Tuning a nanobody against a nuclear transport factor 2 family protein

The chemical problem at this site is how to cover a mostly greasy surface that also has polar groups in it. The target, a nuclear transport factor 2 family protein from Actinomycetes, presents aliphatic and aromatic side chains alongside histidine and arginine. Burying the nonpolar parts pays, but burying a polar group without a partner costs. All structures and binding effects here are computed, and none is measured.

Target sequence: MVSPSGEAVTEATFAEVQRVLVAYARAIDTKDWDLFTGLFDPDCAMTTALGTVNGAQALSRHMAVLHAPLDSSTHQITNIHVVEQQGGVTAHSYLDALLVRADHPRGPFFRVVGFYDDELRRAEHGMVIVNRRFTAIWREGNPAVLGAPDG

Starting nanobody: QVQLQESGGGLVMTGGSLRLSCAVSGRTSIVRVMAWFRQAPGKEREFVSGMHWETDVTYSADSVKDRFTISRDKTKNTVYLQMNSLKPEDTAVYYCAARRYYTPWWGFDEDDFDYWGQGTQVTVSS

Predicted starting complex, target first:
């Protein structure tokens, strides 16, 4: 929920959150797992329908393994809504991710659409994600692009 | 391609423990997710616990997360389910299952699993 006052602090906080979310997408899409890890609190949690992964290092390893078989990906994060209250920062955003393995015999594309709900805090070197929930809304295409190569 | 064989089932008293084993053989390099499911008489098969084959990240259904632990022995290609504080409600056939890909955004839908063992009976008596 964005403050209606239009304060400069509110705009600055939005820019800080946008920077984190843009960097998150770039880190995954370039497979820069050091950049990825630095966007999260060391003791962060990420929750999906499968459950919760605890810790930035564990999350980074998990995401690296997930994305390793892909030729490319794009993560588009949009419709960012930021709320700041009592020094706490939360954000809600939309994810549209396209995952690609170009020569997969069952088709090259897998798409995931959903929402992120994030809790963030300011740390010494910038804003970091402390808690993230991903809510999946739609998937389509060939999820086997994430699996071992056939043959 | 991938063969799964469960063992370790049997009869146990309420409050007891059992450890199930699932031997994984064949083309094990294509396995990404291992899971345990169970089916009680007259009920649908339900997810119990699962793990990512490479990272050892684990997941458990809320009903068992305090009592059951999934693990693996990397040297033996074997997955385990340690079941503690067993209740009569845990009586079921337990199945080991494997999936060729990892989609962390959706839960453990049995329809996403390509390979299944034949199951092992666990009976918890009062």
């Amino acid at each position: 929920m964005v403050s209606p006052s239009g304060e400069a602090v509110t705009e600055a906080t939005f820019a800080e959150v946008q920077r984190v979310l843009v960097a998150y997408a770039r880190a995954i899409d370039t497979k820069d797992w050091d950049l990825f890890t630095g966007l999260f609190d060391p003791d962060c949690a990420m929750t999906t329908a499968l459950g919760t992964v605890n810790g930035a290092q564990a999350l980074s390893r998990h995401m690296a393994v997930l994305h390793a078989p892909l030729d490319s990906s794009t993560h588009q994060i949009t419709n960012i809504h930021v709320v700041e209250q009592q020094g706490g920062v939360t954000a809600h955003s939309y994810l549209d991710a396209l995952l690609v393995r170009a020569d997969h015999p069952r088709g090259p594309f897998f798409r995931v659409v959903g929402f992120y709900d994030d809790e963030l805090r300011r740390a010494e070197h910038g804003m970091v994600i402390v808690n993230r929930r991903f809510t999946a809304i739609w998937r389509e295409g060939n999820p086997a692009v994430l699996g071992a190569p056939d043959g | 391609q991938v063969q799964l064989q469960e063992s370790g089932g049997g009869l146990v008293m309420t409050g007891g423990s059992l450890r199930l084993s699932c031997a994984v053989s064949g083309r094990t390099s294509i396995v990404r997710v291992m899971a345990w499911f169970r089916q009680a008489p007259g009920k649908e098969r339900e997810f119990v616990s699962g793990m990512h084959w490479e990272t050892d990240v684990t997941y458990s259904a809320d009903s068992v997360k305090d009592r059951f632990t999934i693990s693996r022995d990397k040297t033996k290609n074997t997955v385990y389910l340690q079941m503690n504080s067993l209740k009569p409600e845990d009586t079921a056939v337990y199945y080991c299952a494997a999936r060729r890909y990892y989609t962390p955004w959706w839960g453990f839908d049995e329809d996403d699993f390509d390979y299944w063992g034949q199951g092992t009976q666990v009976t918890v008596s009062s």

Numbering runs sequentially along each chain, with no antibody scheme applied. The nanobody starts with CDR3 making most of the contacts, its Trp105 lying against the target's Leu66, Leu99, Val112, Phe134 and Leu146. Each variant is built on and compared with the working design, meaning the best so far. All swaps are in the binder.

1. Assuming the binder acquires threonine 55 to isoleucine and aspartate 112 to tyrosine, the complex is predicted to be less stable. Thr55 in CDR2 rests on the target's Val65, and Asp112 in CDR3 forms a salt bridge with the target's Arg139. The variant has no reliable pose, so its contacts are unknown. Losing the charge pair is a plausible cause, but the swaps cannot be separated, and neither is kept.

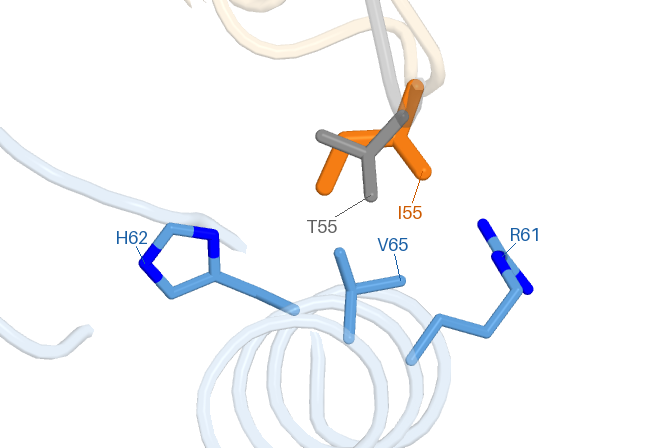
Threonine 55 to isoleucine near the target's Arg61, His62 and Val65, with the old side chain gray, the new one orange and target residues blue. Only one of the repeated predictions is pictured each time, with dashes for its possible hydrogen bonds; only those that persist from model to model count as bonds in the text.

2. Put simply, phenylalanine 108 to histidine leaves the binder predicted to stick about as tightly as before. Either ring at this CDR3 position lies against the target's Leu50, which suggests the spot tolerates some polarity. Small contacts shift elsewhere, and Phe108 stays.

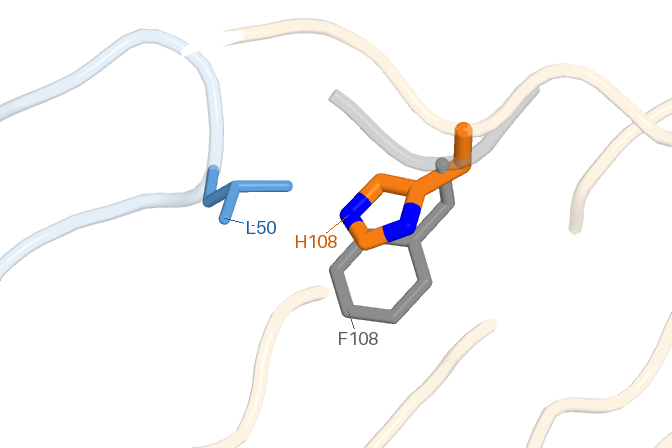
Phenylalanine 108 to histidine beside the target's Leu50.

3. Binding after glycine 107 to proline is predicted to be stronger. The glycine only grazes the target's Ala49 and Leu50, whereas proline sits against Ala49. Proline also restricts the backbone, so CDR3 may give up less freedom on binding. Pro107 joins the working design.

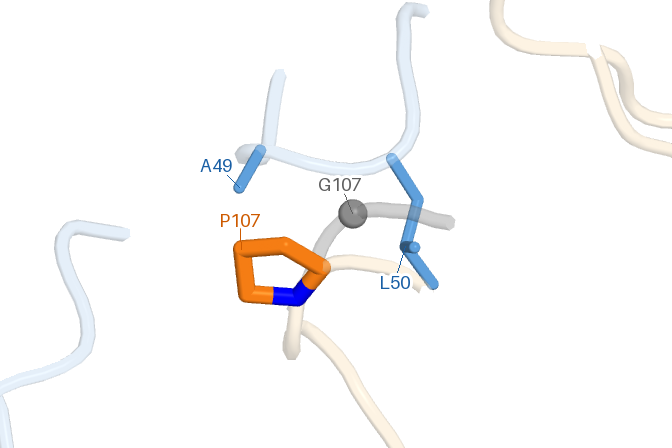
Glycine 107 to proline beside the target's Ala49 and Leu50.

4. The way I see it, tryptophan 106 to phenylalanine is a predicted gain for binding. The smaller ring keeps the contacts with the target's Ala136, Trp138 and Arg139 and adds Val112. The binder's Pro104 gains backbone hydrogen bonds with the target's Ala49 and Leu50, and its Arg100 gains one to the backbone of Gly151, though Thr55 leaves Val65. I infer that less bulk lets CDR3 settle more snugly. Phe106 is carried forward.

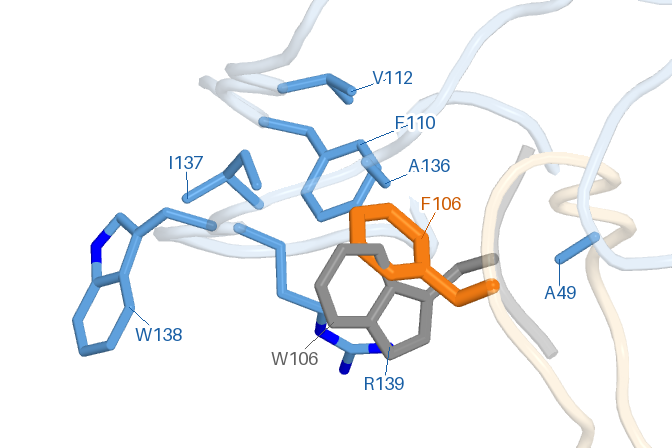
Tryptophan 106 to phenylalanine among the target's Val112, Ala136, Trp138 and Arg139.

5. Under tyrosine 101 to methionine, the modelled interface becomes much weaker. This CDR3 tyrosine covers the target's Pro143, Ala144 and Leu146, and methionine misses Leu146. The binder's Pro104 also loses its backbone bonds to Ala49 and Leu50, while Phe106 comes off Trp138. New CDR2 contacts do not compensate. A flexible chain seems to brace the loop less well than a broad ring, so Tyr101 stays.

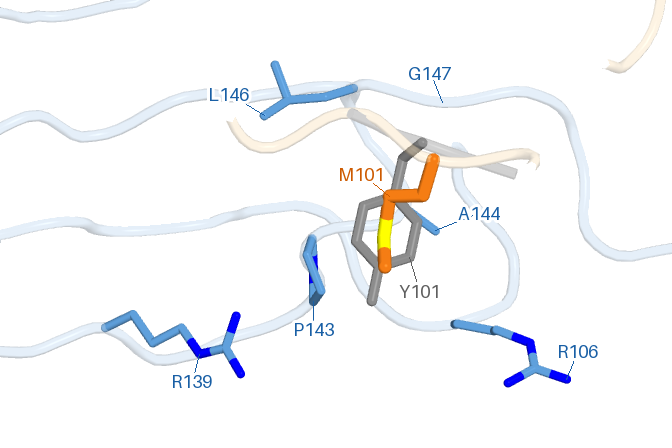
Tyrosine 101 to methionine near the target's Pro143, Ala144 and Leu146.

6. Assuming the binder takes tyrosine 59 to tryptophan, phenylalanine 106 to tyrosine and phenylalanine 108 to aspartate, the complex is expected to be far less stable. Trp59 in CDR2 still meets the target's Leu50. Tyr106 hydrogen-bonds to the backbone of the target's Trp138 and Arg139 but stops packing against Trp138, and Asp108 scarcely reaches Leu50. A carboxylate is a poor partner for leucine, which makes Asp108 a suspect, though no swap is isolated. All are dropped.

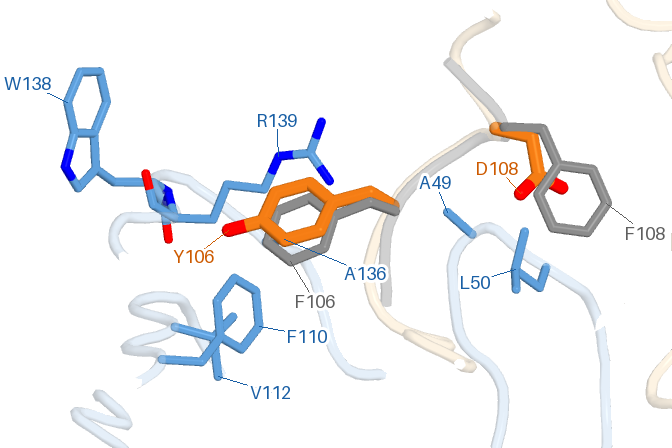
Phenylalanine 106 to tyrosine and phenylalanine 108 to aspartate, with the target's Leu50, Val112, Trp138 and Arg139.

7. Put simply, tyrosine 101 to alanine should make the modelled binder stick far less tightly. Like methionine, alanine touches the target's Pro143 and Ala144 but not Leu146, and the binder's Pro104 again loses its bonds to Ala49 and Leu50. The same pattern from a long and a short side chain suggests that the ring helps position the loop. Tyr101 remains.

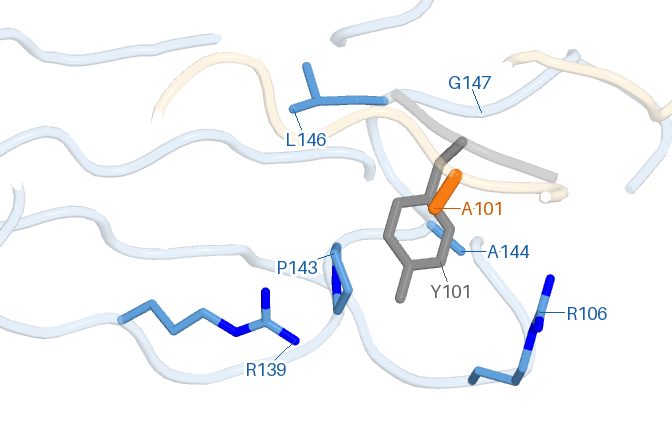
Tyrosine 101 to alanine near the target's Pro143, Ala144 and Leu146.

8. Binding after isoleucine 30 to leucine, tyrosine 102 to arginine and phenylalanine 106 to histidine is predicted to be much weaker. In the working design, Ile30 in CDR1 touches the target's Ala148, Tyr102 lies on Leu50 and His62, and Phe106 sits by Val112 and Trp138. No trustworthy pose emerges for the variant. Putting charged or polar groups at largely nonpolar contacts could explain the loss, but the blame cannot be divided. None is kept.

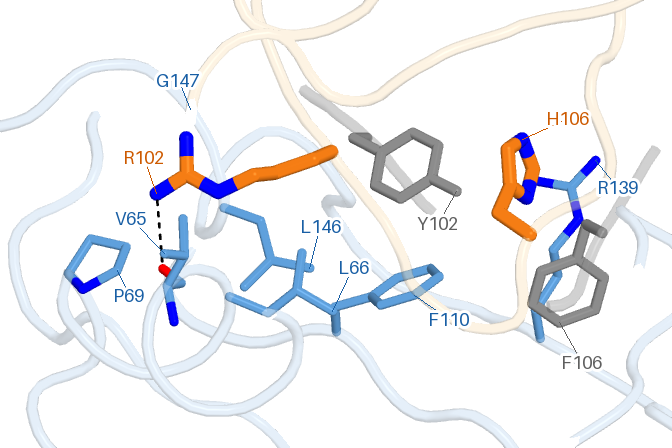
Phenylalanine 106 to histidine and tyrosine 102 to arginine, with the target's Val65, Leu66, Phe110 and Arg139.

9. The way I see it, proline 107 to threonine is a predicted loss for binding. Like the original glycine, threonine merely brushes the target's Ala49 and Leu50. The binder's Pro104 loses its bond to Ala49 and Phe106 leaves Trp138, and a new salt bridge from Arg100 to the target's Asp150 does not make up the difference. This fits the idea that proline shapes the loop, and Pro107 stays.

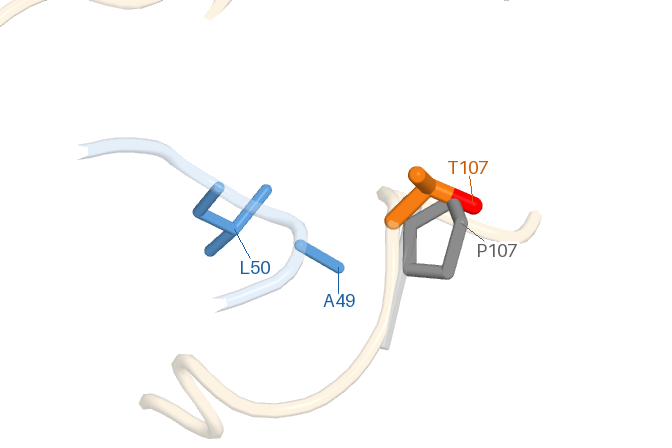
Proline 107 to threonine beside the target's Ala49 and Leu50.

10. Under tyrosine 59 to asparagine and arginine 100 to glutamate, the interface is predicted to become stronger. Asn59 keeps the contact with the target's Leu50. Arg100 in CDR3 hydrogen-bonds to the target's Gly151 but also sits near the target's Arg106, a like charge. Glu100 gives up that bond and only skims Arg106, while the binder's Trp105 picks up the target's Thr48. Relief of repulsion is a reasonable guess, though Asn59 may contribute. Both swaps enter the working design.

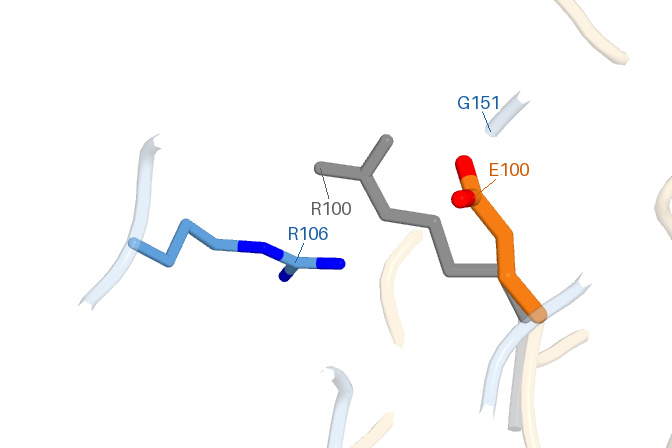
Arginine 100 to glutamate with the target's Arg106 and Gly151.

11. Assuming the binder acquires aspartate 56 to glycine, the modelled complex is about as stable as before. Neither residue at this CDR2 position makes lasting contact with the target, so there is probably little to gain or lose. The working design is unchanged.

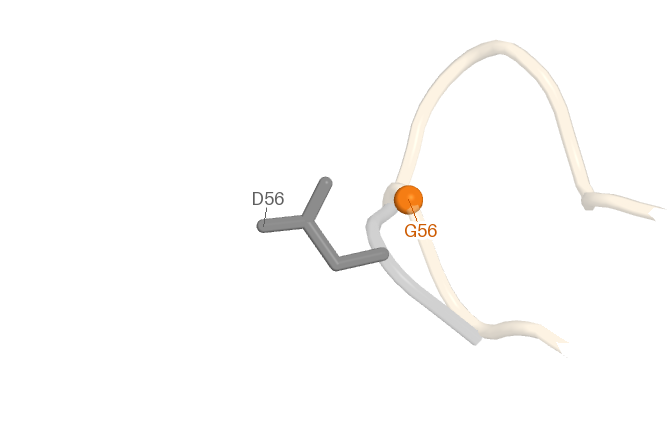
Aspartate 56 to glycine, with no target residue close enough to draw.

12. Put simply, aspartate 56 to glycine with tyrosine 101 to methionine is expected to make the binder stick far less tightly. Asp56 has no stable partner, Tyr101 rests on the target's Pro143 and Ala144, and the variant cannot be placed with confidence. Since Gly56 alone is neutral and Met101 alone is costly in an earlier design, the missing ring is the likely cause. The pair is dropped.

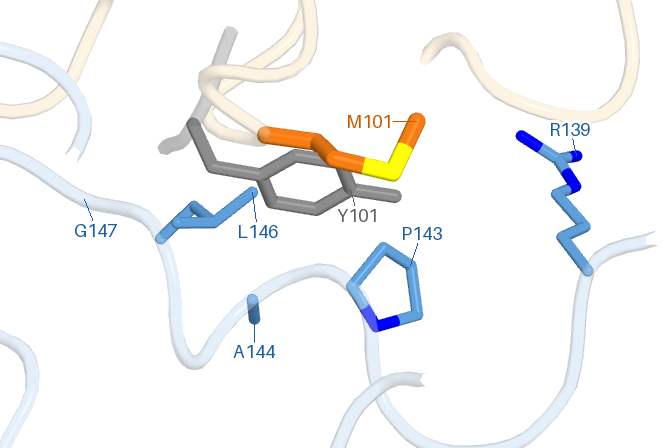
Tyrosine 101 to methionine near the target's Arg139, Pro143, Ala144 and Leu146.

13. Binding after proline 104 to isoleucine and phenylalanine 106 to leucine is computed to be much weaker. Ile104 keeps the backbone bond to the target's Thr48 and packs against Met46, Thr48 and His62, but loses Leu66 and the backbone bonds to Ala49 and Leu50. Leu106 retains the target's Phe110 and Arg139 while losing Val112, Ala136 and Trp138. Both replacements are hydrophobic, so shape seems to matter, although their shares are unknown. Neither is kept.

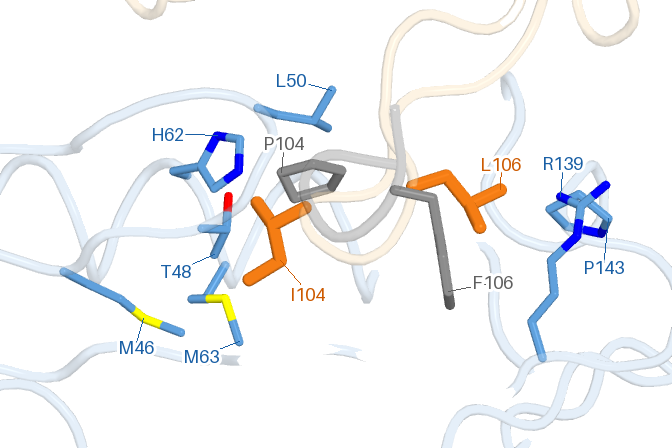
Proline 104 to isoleucine and phenylalanine 106 to leucine, with the target's Met46, Thr48, His62 and Arg139.

14. The way I see it, tyrosine 101 to lysine with aspartate 112 to tyrosine is a large predicted loss. The swaps remove the ring on the target's Pro143 and Ala144 and the charge that pairs with its Arg139. No dependable pose results, and either change could be responsible. The working design stands.

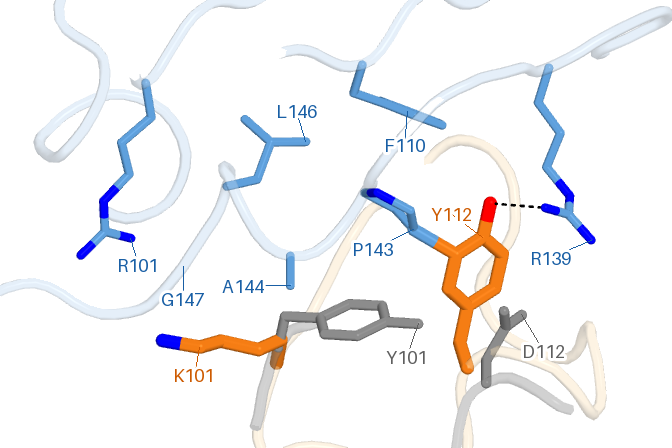
Tyrosine 101 to lysine and aspartate 112 to tyrosine, with the target's Arg139, Pro143 and Ala144.

15. Under phenylalanine 106 to lysine, the predicted interface becomes much weaker. The ring touches the target's Phe110, Val112, Ala136, Trp138 and Arg139, whereas lysine holds no steady contact. The binder shifts, and its Pro104 loses the backbone bonds to the target's Thr48, Ala49 and Leu50. A positive charge is probably unwelcome in a greasy recess bordered by arginine. Phe106 stays.

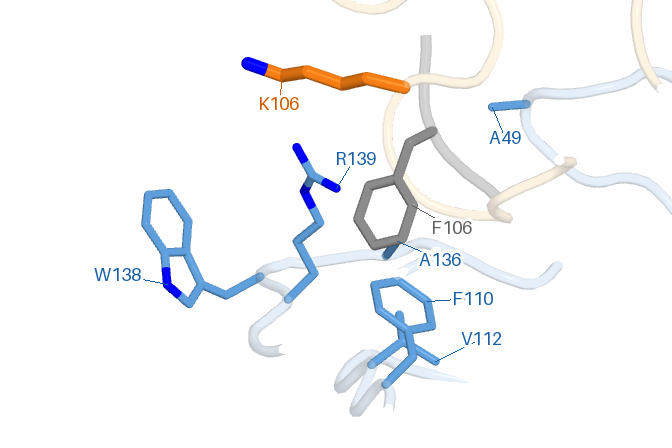
Phenylalanine 106 to lysine among the target's Phe110, Val112, Ala136, Trp138 and Arg139.

16. Assuming the binder acquires aspartate 112 to asparagine, the complex is predicted to be far less stable. Asparagine is nearly the same size but uncharged, and the salt bridge to the target's Arg139 disappears with nothing in its place. The binder's Phe106 also loses the target's Val112 and Trp138. This is good evidence that the charge itself matters, so Asp112 stays.

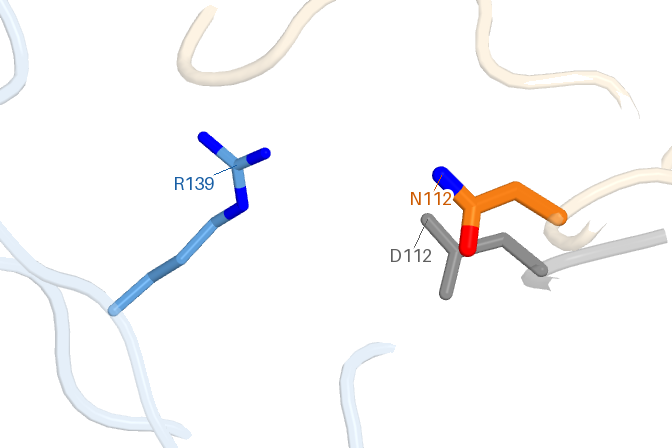
Aspartate 112 to asparagine beside the target's Arg139.

17. Put simply, aspartate 56 to glycine, threonine 103 to isoleucine and phenylalanine 108 to tyrosine together are predicted to make the binder stick more tightly. Gly56 remains out of contact. Ile103 in CDR3 keeps threonine's contact with the target's Phe110 and adds Pro143, while Tyr108 stays on Leu50. Extra nonpolar coverage by isoleucine is an attractive explanation, but it is not tested alone. All three swaps are carried forward.

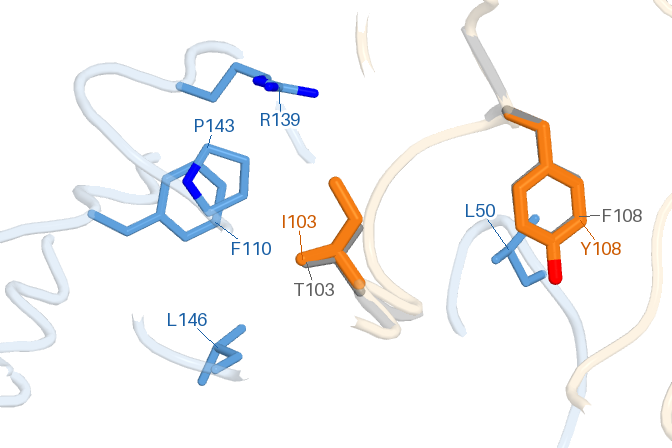
Threonine 103 to isoleucine and phenylalanine 108 to tyrosine, with the target's Leu50, Phe110 and Pro143.

That last variant is the best overall, with a confidently modelled interface and predicted binding far better than the starting nanobody's. It carries Gly56, Asn59, Glu100, Ile103, Phe106, Pro107 and Tyr108.

Final nanobody: QVQLQESGGGLVMTGGSLRLSCAVSGRTSIVRVMAWFRQAPGKEREFVSGMHWETGVTNSADSVKDRFTISRDKTKNTVYLQMNSLKPEDTAVYYCAAREYYIPWFPYDEDDFDYWGQGTQVTVSS

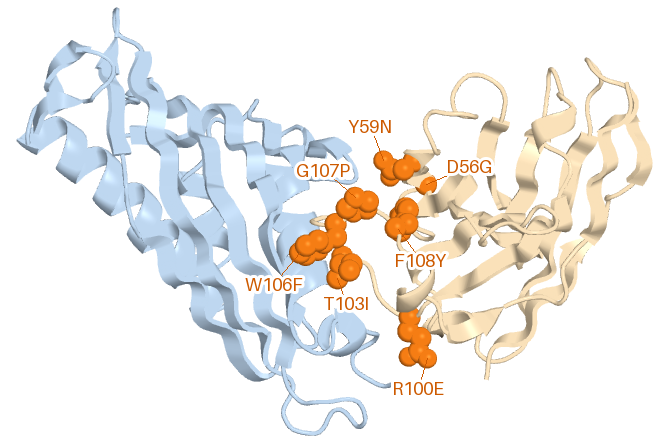
The final complex, with the target pale blue, the binder pale orange and side chains that differ from the start as orange spheres.

For this target, the predictions favor a well-shaped, largely nonpolar CDR3. The binder's Trp105 has the broadest contacts, though it is never varied. Position 106 does best with phenylalanine against the target's Val112, Ala136 and Trp138, and position 101 wants its tyrosine ring over Pro143 and Ala144. Proline is preferred at binder position 107, and Pro104 is worth keeping for its backbone bonds to the target's Thr48, Ala49 and Leu50. Binder position 108 accepts several rings against Leu50, while Ile103 and Asn59 are supported only in combination with other swaps.

On charge, the predictions favor the binder's Asp112 opposite the target's Arg139, and probably no positive charge at position 100 near the target's Arg106, which pairs with the binder's Asp114 in the final model. They argue against neutralizing Asp112, putting lysine at binder position 106, or trading the Tyr101 ring for a small or flexible side chain.